Design review of a minibinder against an Actinomycetes methyltransferase domain-containing protein

Target sequence: MAESDEQYDALGAVYERAKHIPTGLAERATLLSAVGDLRGKSVLDVACGTGFYARLFHDLGATKVVGVDSAGEMIGYARYVEGREPRGIGYEQHDATTLPVLGEFDVVTAVWLLGYADDEAALDAMVGNLVANLAPGGRLVVLVPNPEPDWDLYAQYGRYGYRITPTGPMNLKQPVVVHVLGDPPFDFDSFYWERGAFEGALTRAGLQDVTRQPVVTPDDDESWDALRRCPSFGVFTAVRDSA

Starting design, a 68-residue minibinder: SRKIDEFAERYGEEDADVAERVFERLAERRREKGLDDEAILGYLWARFGDLEVADILLDVFKEYERER

Folding the sequences together gives this model.
């Protein structure tokens, strides 16, 4: 028990560091702008990871929050935090391509999920399952790799805590390595899909008002200008038909 | 000696003056929004372009706050 708690605290620090580097601050600001006023709303956070955003959504007034992730280790950490500081958040382990209907949520979020689909069929399955959990008139918010990347800029984004390097050929999606700076630094694989792919999947699922949201940075200082022009992420919102 | 003076010695008076103006705004934002040290470090990192400088300035900023 005491050893398990220590291990979870250390894992949380590692897993959540990307949320605290400069691009992570902009990611958070942009996502929060896109989800809007959560007071009195129900939220399903798909690919919730450690529950970082799920906890934030609750703290911002959501009256029901459910987080799902396919990784047992992530759900284990999220539940550990919930046990120590109860918010009433429910956490479940599910793969997004086979996600069951858990309810009708006012807001469904998916942060860094859709880029990991193996192909367009998996992408469509993920989106279809997100919509199946959305109430009529509900809002879907997805955060994805920027459909319009600039690899020359990303190679120079150390000011924002990372660099991104293309690896292998572009096909449906561009494989990359994301180099997260700091101590210790770490890398992970990601995939930048061709322009229009995410919008197309949202439209094919029958969603209305598919809109790319503007980037929001922590302040308007000029140091953020490059990130505002070309962030590593994009946020799309869409609405399920209320009829 | 104060840490802002040590910073000025190492990085120059102009950079120290910029840092103090940034600190005034950051202190206000921290009080208003409850920003933790990691968020402050991210702001300094983006503003000054260098993590090592940002780490030093976080330490200087915390002294600035204690004196306010």
């Amino acid at each position: 028990m005491a050893e398990s708690d220590e291990q979870y605290d250390a894992l949380g620090a590692v897993y959540e560091r990307a949320k605290h580097i400069p691009t992570g601050l902009a990611e958070r600001a942009t996502l929060l702008s896109a989800v809007g006023d959560l007071r009195g709303k129900s939220v399903l956070d798909v690919a919730c990871g450690t529950g970082f955003y799920a906890r934030l959504f609750h703290d911002l007034g959501a009256t029901k929050v459910v987080g799902v992730d396919s990784a047992g280790e992530m759900i284990g950490y999220a539940r550990y935090v919930e046990g120590r500081e109860p918010r009433g958040i429910g956490y479940e382990q599910h793969d997004a391509t086979t996600l069951p209907v858990l309810g009708e949520f006012d807001v469904v979020t998916a942060v860094w999920l859709l880029g990991y689909a193996d192909d367009e069929a998996a992408l469509d399955a993920m989106v279809g399952n997100l919509v199946a959990n959305l109430a009529p008139g509900g809002r879907l918010v997805v955060l994805v790799p920027n459909p319009e990347p600039d690899w020359d800029l990303y190679a120079q984004y150390g000011r924002y805590g990372y660099r991104i390097t293309p690896t292998g050929p572009m096909n449906l999606k561009q494989p990359v390595v994301v180099h997260v700076l700091g101590d210790p630094p770490f890398d992970f694989d990601s995939f930048y899909w061709e322009r229009g792919a995410f919008e197309g999947a949202l439209t094919r699922a029958g969603l209305q008002d598919v809109t790319r949201q503007p980037v929001v940075t922590p302040d308007d200082d000029e140091s953020w200008d490059a990130l505002r022009r070309c962030p590593s992420f994009g946020v799309f919102t869409a609405v399920r038909d209320s009829a | 000696s104060r840490k802002i003076d040590e910073f000025a010695e190492r990085y120059g008076e102009e950079d120290a003056d910029v840092a103090e103006r940034v600190f005034e705004r950051l202190a206000e934002r921290r009080r208003e929004k409850g920003l933790d040290d990691e968020a402050i470090l991210g702001y300094l990192w983006a503003r000054f372009g260098d993590l090592e400088v940002a780490d030093i300035l976080l330490d200087v900023f915390k002294e600035y706050e204690r004196e306010r």

The site on the methyltransferase domain-containing protein comprised three stretches. One held target H20, I21, P22, L25 and R28, mostly in helix. Another was the loop surface of G158, R159, G161, L181 and G182. The third ran from loop residues P218, D219 and D221 to helical S223 and W224.

All structures and effects on binding described here came from computation, and none was measured in an experiment. Each candidate was made by editing the baseline, the best binder up to that point, and was compared with it. The starting design, which had no reliable modelled placement on the target, was the first baseline.

Candidate 1. E38->L and R47->K, both in binder helix 3, gave higher predicted affinity. The binder now settled in a defined position, with L38 against target H20 and K47 in a salt bridge with target D221. Leucine offers a nonpolar surface to a histidine ring, which plausibly helped. Arginine can also pair with aspartate, so charge alone did not explain any advantage of lysine, and neither edit could be credited separately. Both were carried forward.

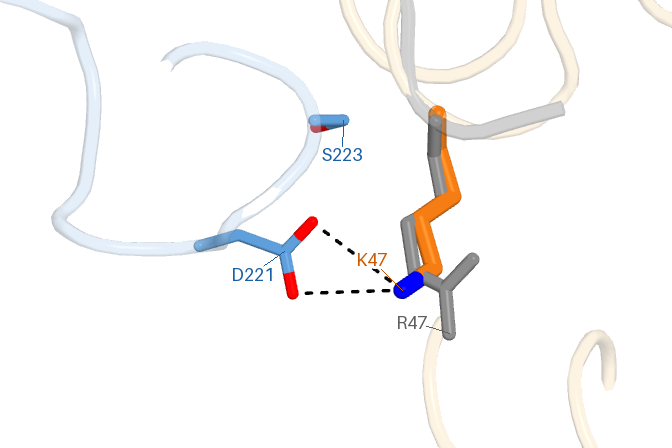
R47->K beside target D221 and S223, with the old side chain in gray, the new one in orange and target residues in blue. Throughout, dashed lines are the polar contacts of just the one model drawn; the text goes by what most predictions agree on, which may be fewer bonds.

Candidate 2. Predicted affinity was lower with L38->R and K47->S. In the baseline, L38 had rested on target H20 and K47 had paired with target D221, but this candidate could not be placed reliably. Arginine put a charge into a packing contact, while serine was short and uncharged, so either could have been responsible. The baseline stayed.

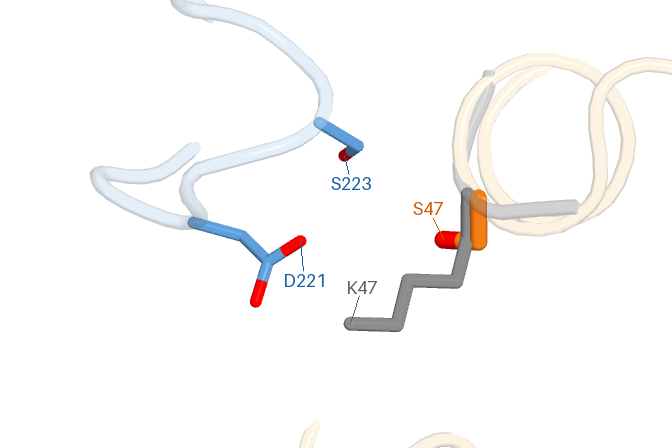
K47->S with target D221 and S223.

Candidate 3. F48->E in helix 3 and L51->S in helix 4 made predicted affinity much lower, and both were dropped. Binder F48 had only grazed target R159, and L51 had lain against target G182. The prospect of pairing glutamate with R159 did not yield a dependable model of the complex. Removing two hydrophobic side chains may have cost both the G182 contact and some of the binder's own packing.

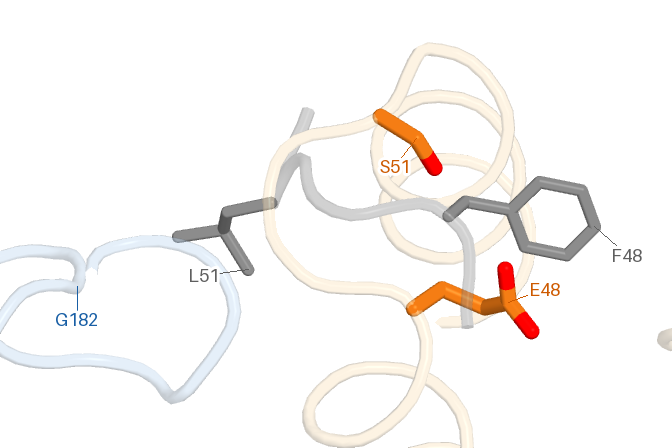
L51->S and F48->E near target G182, with the variant superimposed on the baseline pose.

Candidate 4. With A39->E and G42->D in helix 3, predicted affinity was far lower. Binder A39 had lightly touched target H20 and L25, and G42 had brushed those residues and P22. The edited binder had no clear placement. Glycine lets a helix approach a surface closely, so an aspartate at 42 may have crowded the target and buried a charge, although the glutamate could also have contributed. Neither edit was kept.

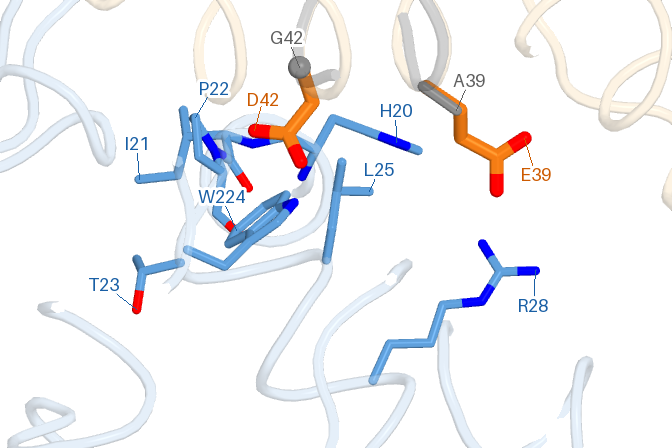
G42->D and A39->E overlaid on the baseline pose, near target H20, P22, L25 and R28.

Candidate 5. R25->K in helix 2, together with Y43->H in helix 3, led to higher predicted affinity. Binder Y43 had made only glancing contact with target L25 and D219, whereas H43 packed against target L25 and P218. The smaller ring may have fitted those nonpolar neighbours better. Meanwhile, binder R25 had formed a salt bridge with target D220, and K25 held no lasting contact, so the pair came out ahead despite that loss. This became the baseline.

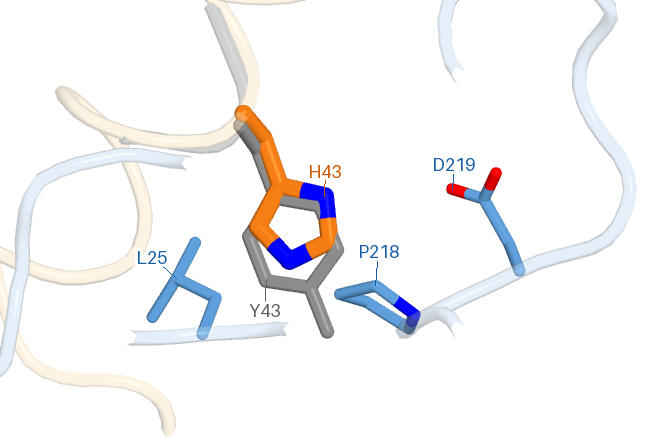
Y43->H with target L25, P218 and D219.

Candidate 6. The combination of R29->Q, L38->K, A46->S and G49->Y had much lower predicted affinity and was discarded. Binder R29, in helix 2, had packed and paired with target D219, and L38 had covered target H20. Binder A46, in helix 3, had sat against target P22 and W224, with a backbone hydrogen bond to R159, which the loop residue G49 also skimmed. No convincing pose remained. The edits removed a charge pair, made two packing residues polar and added a bulky ring, and their effects could not be separated.

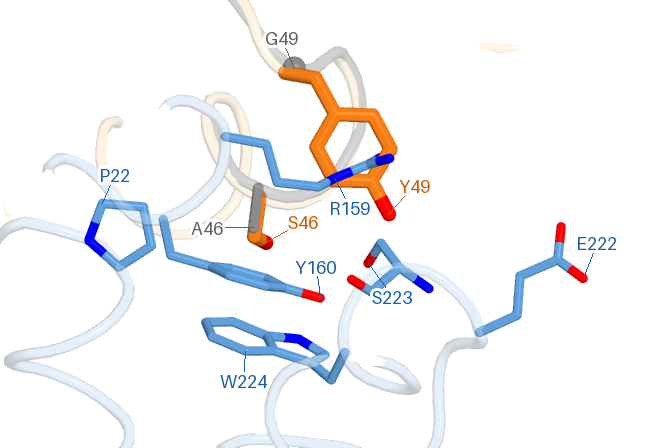
A46->S and G49->Y superimposed on the baseline pose, with target P22, R159, Y160 and W224.

Candidate 7. Predicted affinity was again far lower when R29->H was paired with W45->S. Binder W45, in helix 3, had made the broadest contact in the interface, packing against target I21, P22, R159, G161 and L181 and hydrogen bonding to the backbone of G158. Serine could not fill that space, which was the likeliest reason the placement became uncertain. Histidine, being shorter and mostly neutral, was also a doubtful substitute for R29 opposite target D219. The baseline was unchanged.

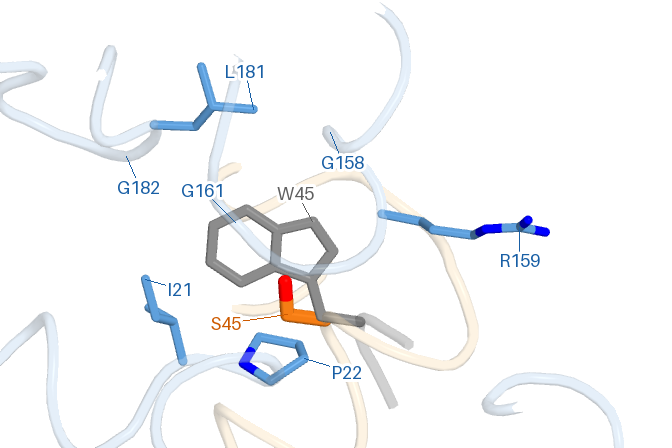
W45->S among target I21, P22, G158, R159, G161 and L181.

Candidate 8. A39->D, a single edit in helix 3, made predicted affinity much higher. Where alanine had just reached target H20 and L25, aspartate hydrogen bonded to H20, packed against L25 and formed a salt bridge with target R28. A short acidic side chain appeared well matched to the neighbouring histidine and arginine. This also suggested that the loss in candidate 4 came from D42 or from glutamate's extra length, since negative charge at 39 was itself acceptable. D39 joined the baseline.

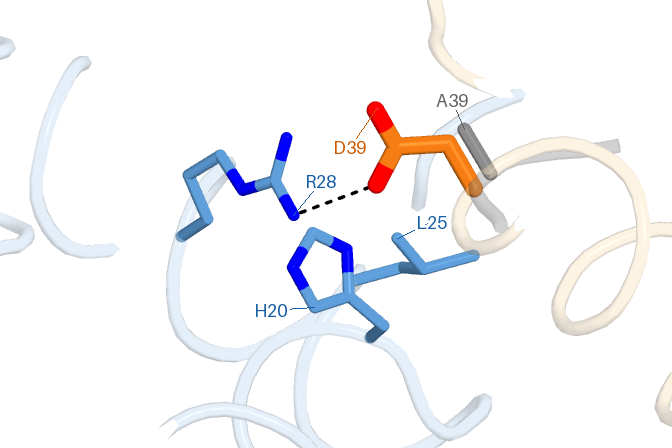
A39->D with target H20, L25 and R28.

Candidate 9. G42->F and H43->V, adjacent in helix 3, left predicted affinity far lower and were not retained. Binder G42 had lain close to target H20, P22 and L25, while H43 had packed on L25 and P218. The new complex could not be modelled with confidence. Because both a charged and a hydrophobic replacement for G42 had now accompanied large losses, lack of room seemed a reasonable inference. Valine, which is short and poorly suited to helices, may have added to the cost.

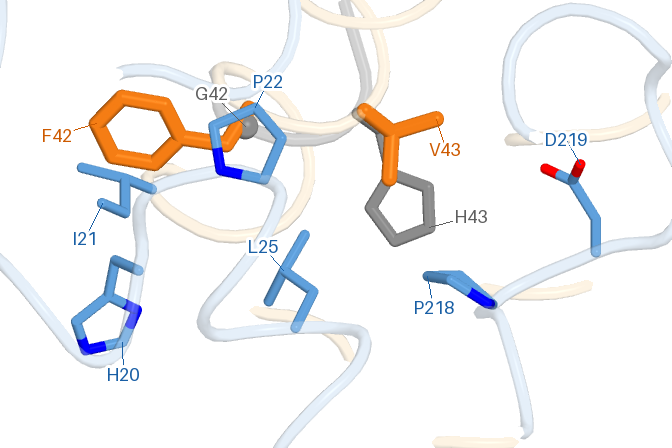
G42->F and H43->V with target H20, P22, L25 and P218.

Candidate 10. For R29->K and K47->Y, predicted affinity was about the same. Binder K29 still packed against target D219, but had a hydrogen bond to the backbone of target P218 in place of the salt bridge. Binder Y47 gave up lysine's salt bridge with target D221 and its backbone hydrogen bond to R159, instead packing on D221 and hydrogen bonding to D219. The acidic loop therefore seemed to accept hydrogen bonds and packing in exchange for charge pairs. The baseline kept R29 and K47.

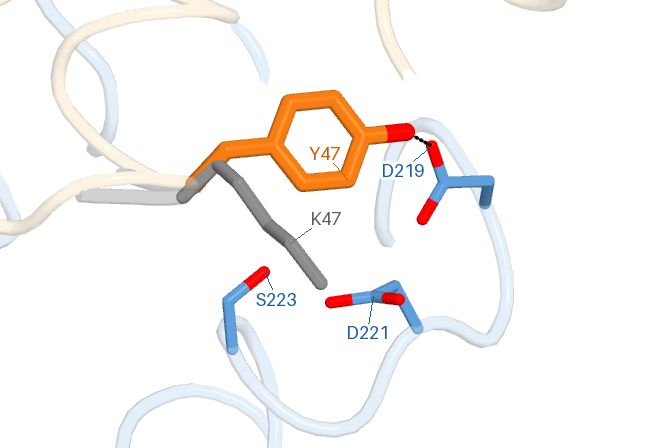
K47->Y with target D219, D221 and S223.

Candidate 11. Together, D36->V, A46->Y, F48->L and L51->R produced much lower predicted affinity, and no trustworthy pose emerged. Binder D36, in the loop before helix 3, and F48 had been marginal contacts with target H20 and R159, respectively. Binder A46 had fitted against target P22 and W224, and L51 against G182. Tyrosine may have been too large for the alanine's place, and arginine put a charge where leucine had packed, but no single cause was isolated. All were dropped.

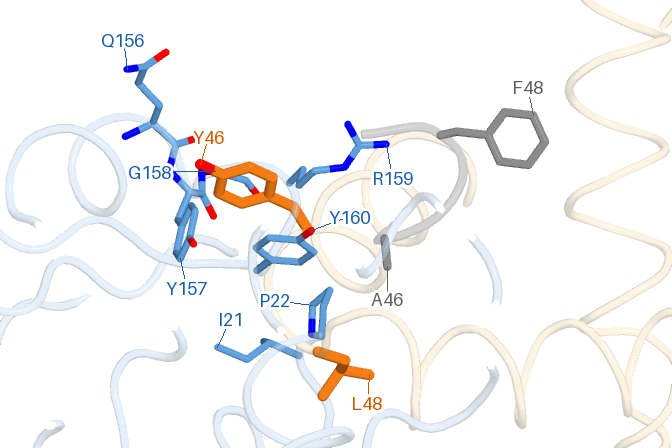
A46->Y and F48->L laid over the baseline pose, near target I21, P22, G158 and R159.

Candidate 12. A27->L and E28->R in helix 2, D36->E in the following loop and D55->S in helix 4 gave higher predicted affinity. Binder positions 27, 28 and 55 had no persistent target contact before or after, and E36 grazed target H20 just as D36 had. The contacts did not explain the gain. An effect on the binder's fold or its less negative net charge was possible. All four edits entered the baseline.

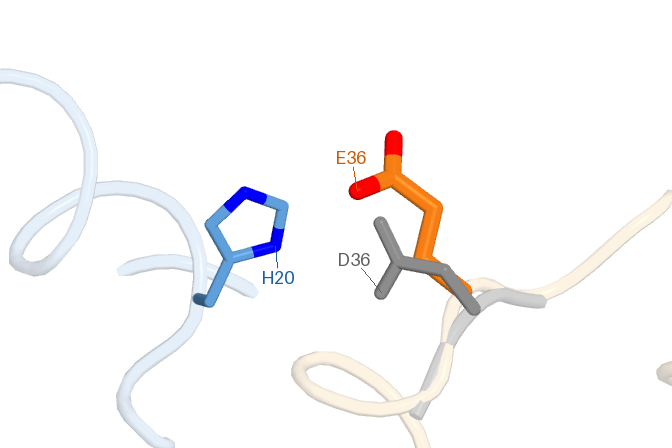
D36->E beside target H20.

Candidate 13. Predicted affinity was much lower for K25->G, L38->N, G42->D and W45->F, so the baseline stood. Binder K25 had no stable target contact to lose, though glycine could have weakened helix 2. Asparagine replaced the leucine on target H20, and aspartate again occupied the close approach to target H20, P22 and L25. Phenylalanine kept a ring at 45 but lacked the indole NH that could bond to the backbone of target G158. Any of these might have explained the lack of a settled pose.

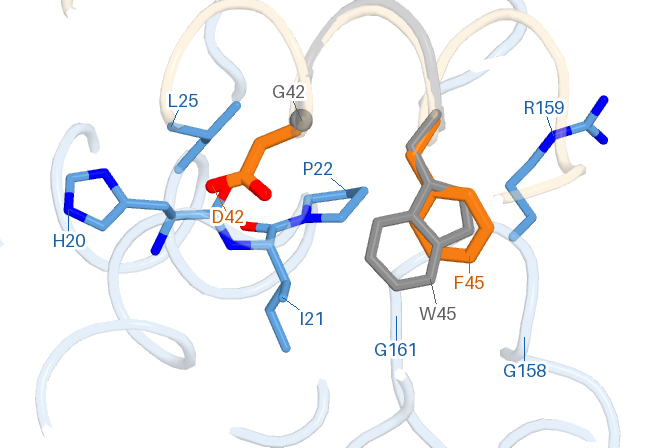
W45->F and G42->D superimposed on the baseline pose, with target H20, I21, P22, L25 and G158.

Candidate 14. K25->R, L38->T, A46->Q and K47->R resulted in far lower predicted affinity, with no reliable placement. The two arginines restored starting residues and conserved charge, at binder position 25, which had no steady contact, and at 47, which had paired with target D221. Threonine offered target H20 less nonpolar surface than leucine, and glutamine may have overfilled the space by target P22 and W224. Those two were plausible but unproven causes, and none of the edits was kept.

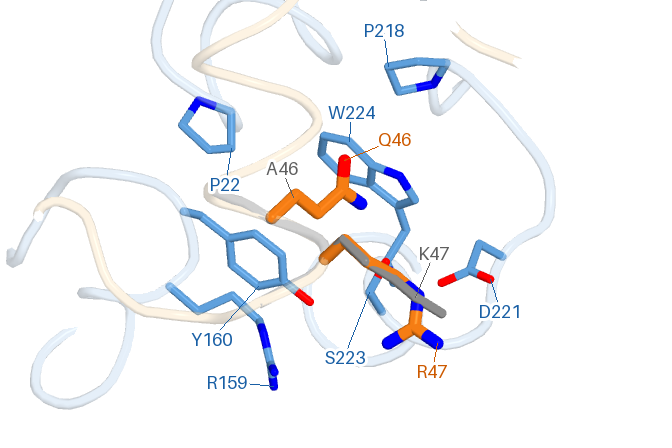
A46->Q and K47->R overlaid on the baseline pose, with target P22, R159, D221 and W224.

Candidate 15. H43->M left predicted affinity essentially unchanged. Binder H43 had packed against both target L25 and P218, while methionine retained only the P218 contact. A flexible nonpolar side chain apparently served about as well as the ring here. The baseline kept H43.

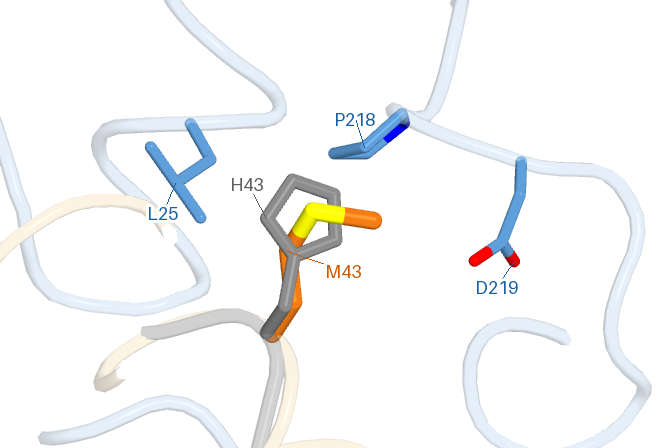
H43->M with target L25, P218 and D219.

The best design overall was candidate 12, which carried R25->K, A27->L, E28->R, D36->E, E38->L, A39->D, Y43->H, R47->K and D55->S. Its interface was modelled with confidence, and its predicted affinity was far higher than that of the starting design.

Final sequence: SRKIDEFAERYGEEDADVAERVFEKLLRRRREKGLEDLDILGHLWAKFGDLEVASILLDVFKEYERER

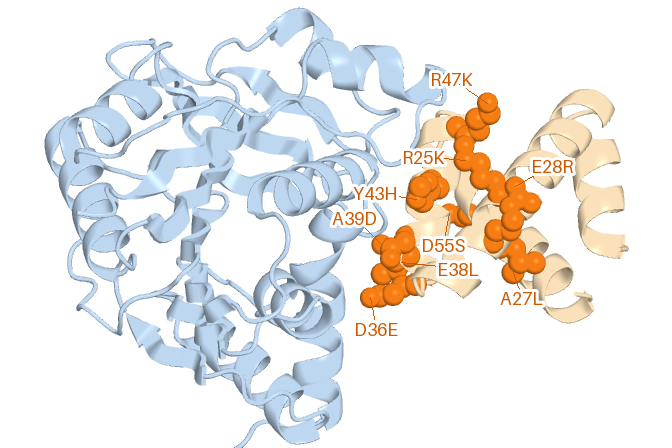
The whole final complex, with the target in pale blue, the binder in pale orange and the side chains that differ from the start as orange spheres.

The predictions favored an interface carried mainly by binder helix 3. The clearest preference, established by a single edit, was for aspartate at binder position 39, facing target H20, L25 and R28. Binder W45 supplied a large ring between target I21, P22 and the G158 loop, along with a hydrogen bond. The favored designs also kept leucine at 38 against target H20 and at 51 against target G182, and had histidine or methionine at 43 against target P218. Toward target D219 and D221, binder R29 and K47 provided salt bridges, although K29 with Y47 did about as well.

The predictions argued against enlarging binder G42 or A46, shrinking W45, or putting polar or charged residues at 38 and 51. Those cautions all came from candidates with several edits, so they were less certain for any one position than the preference for D39.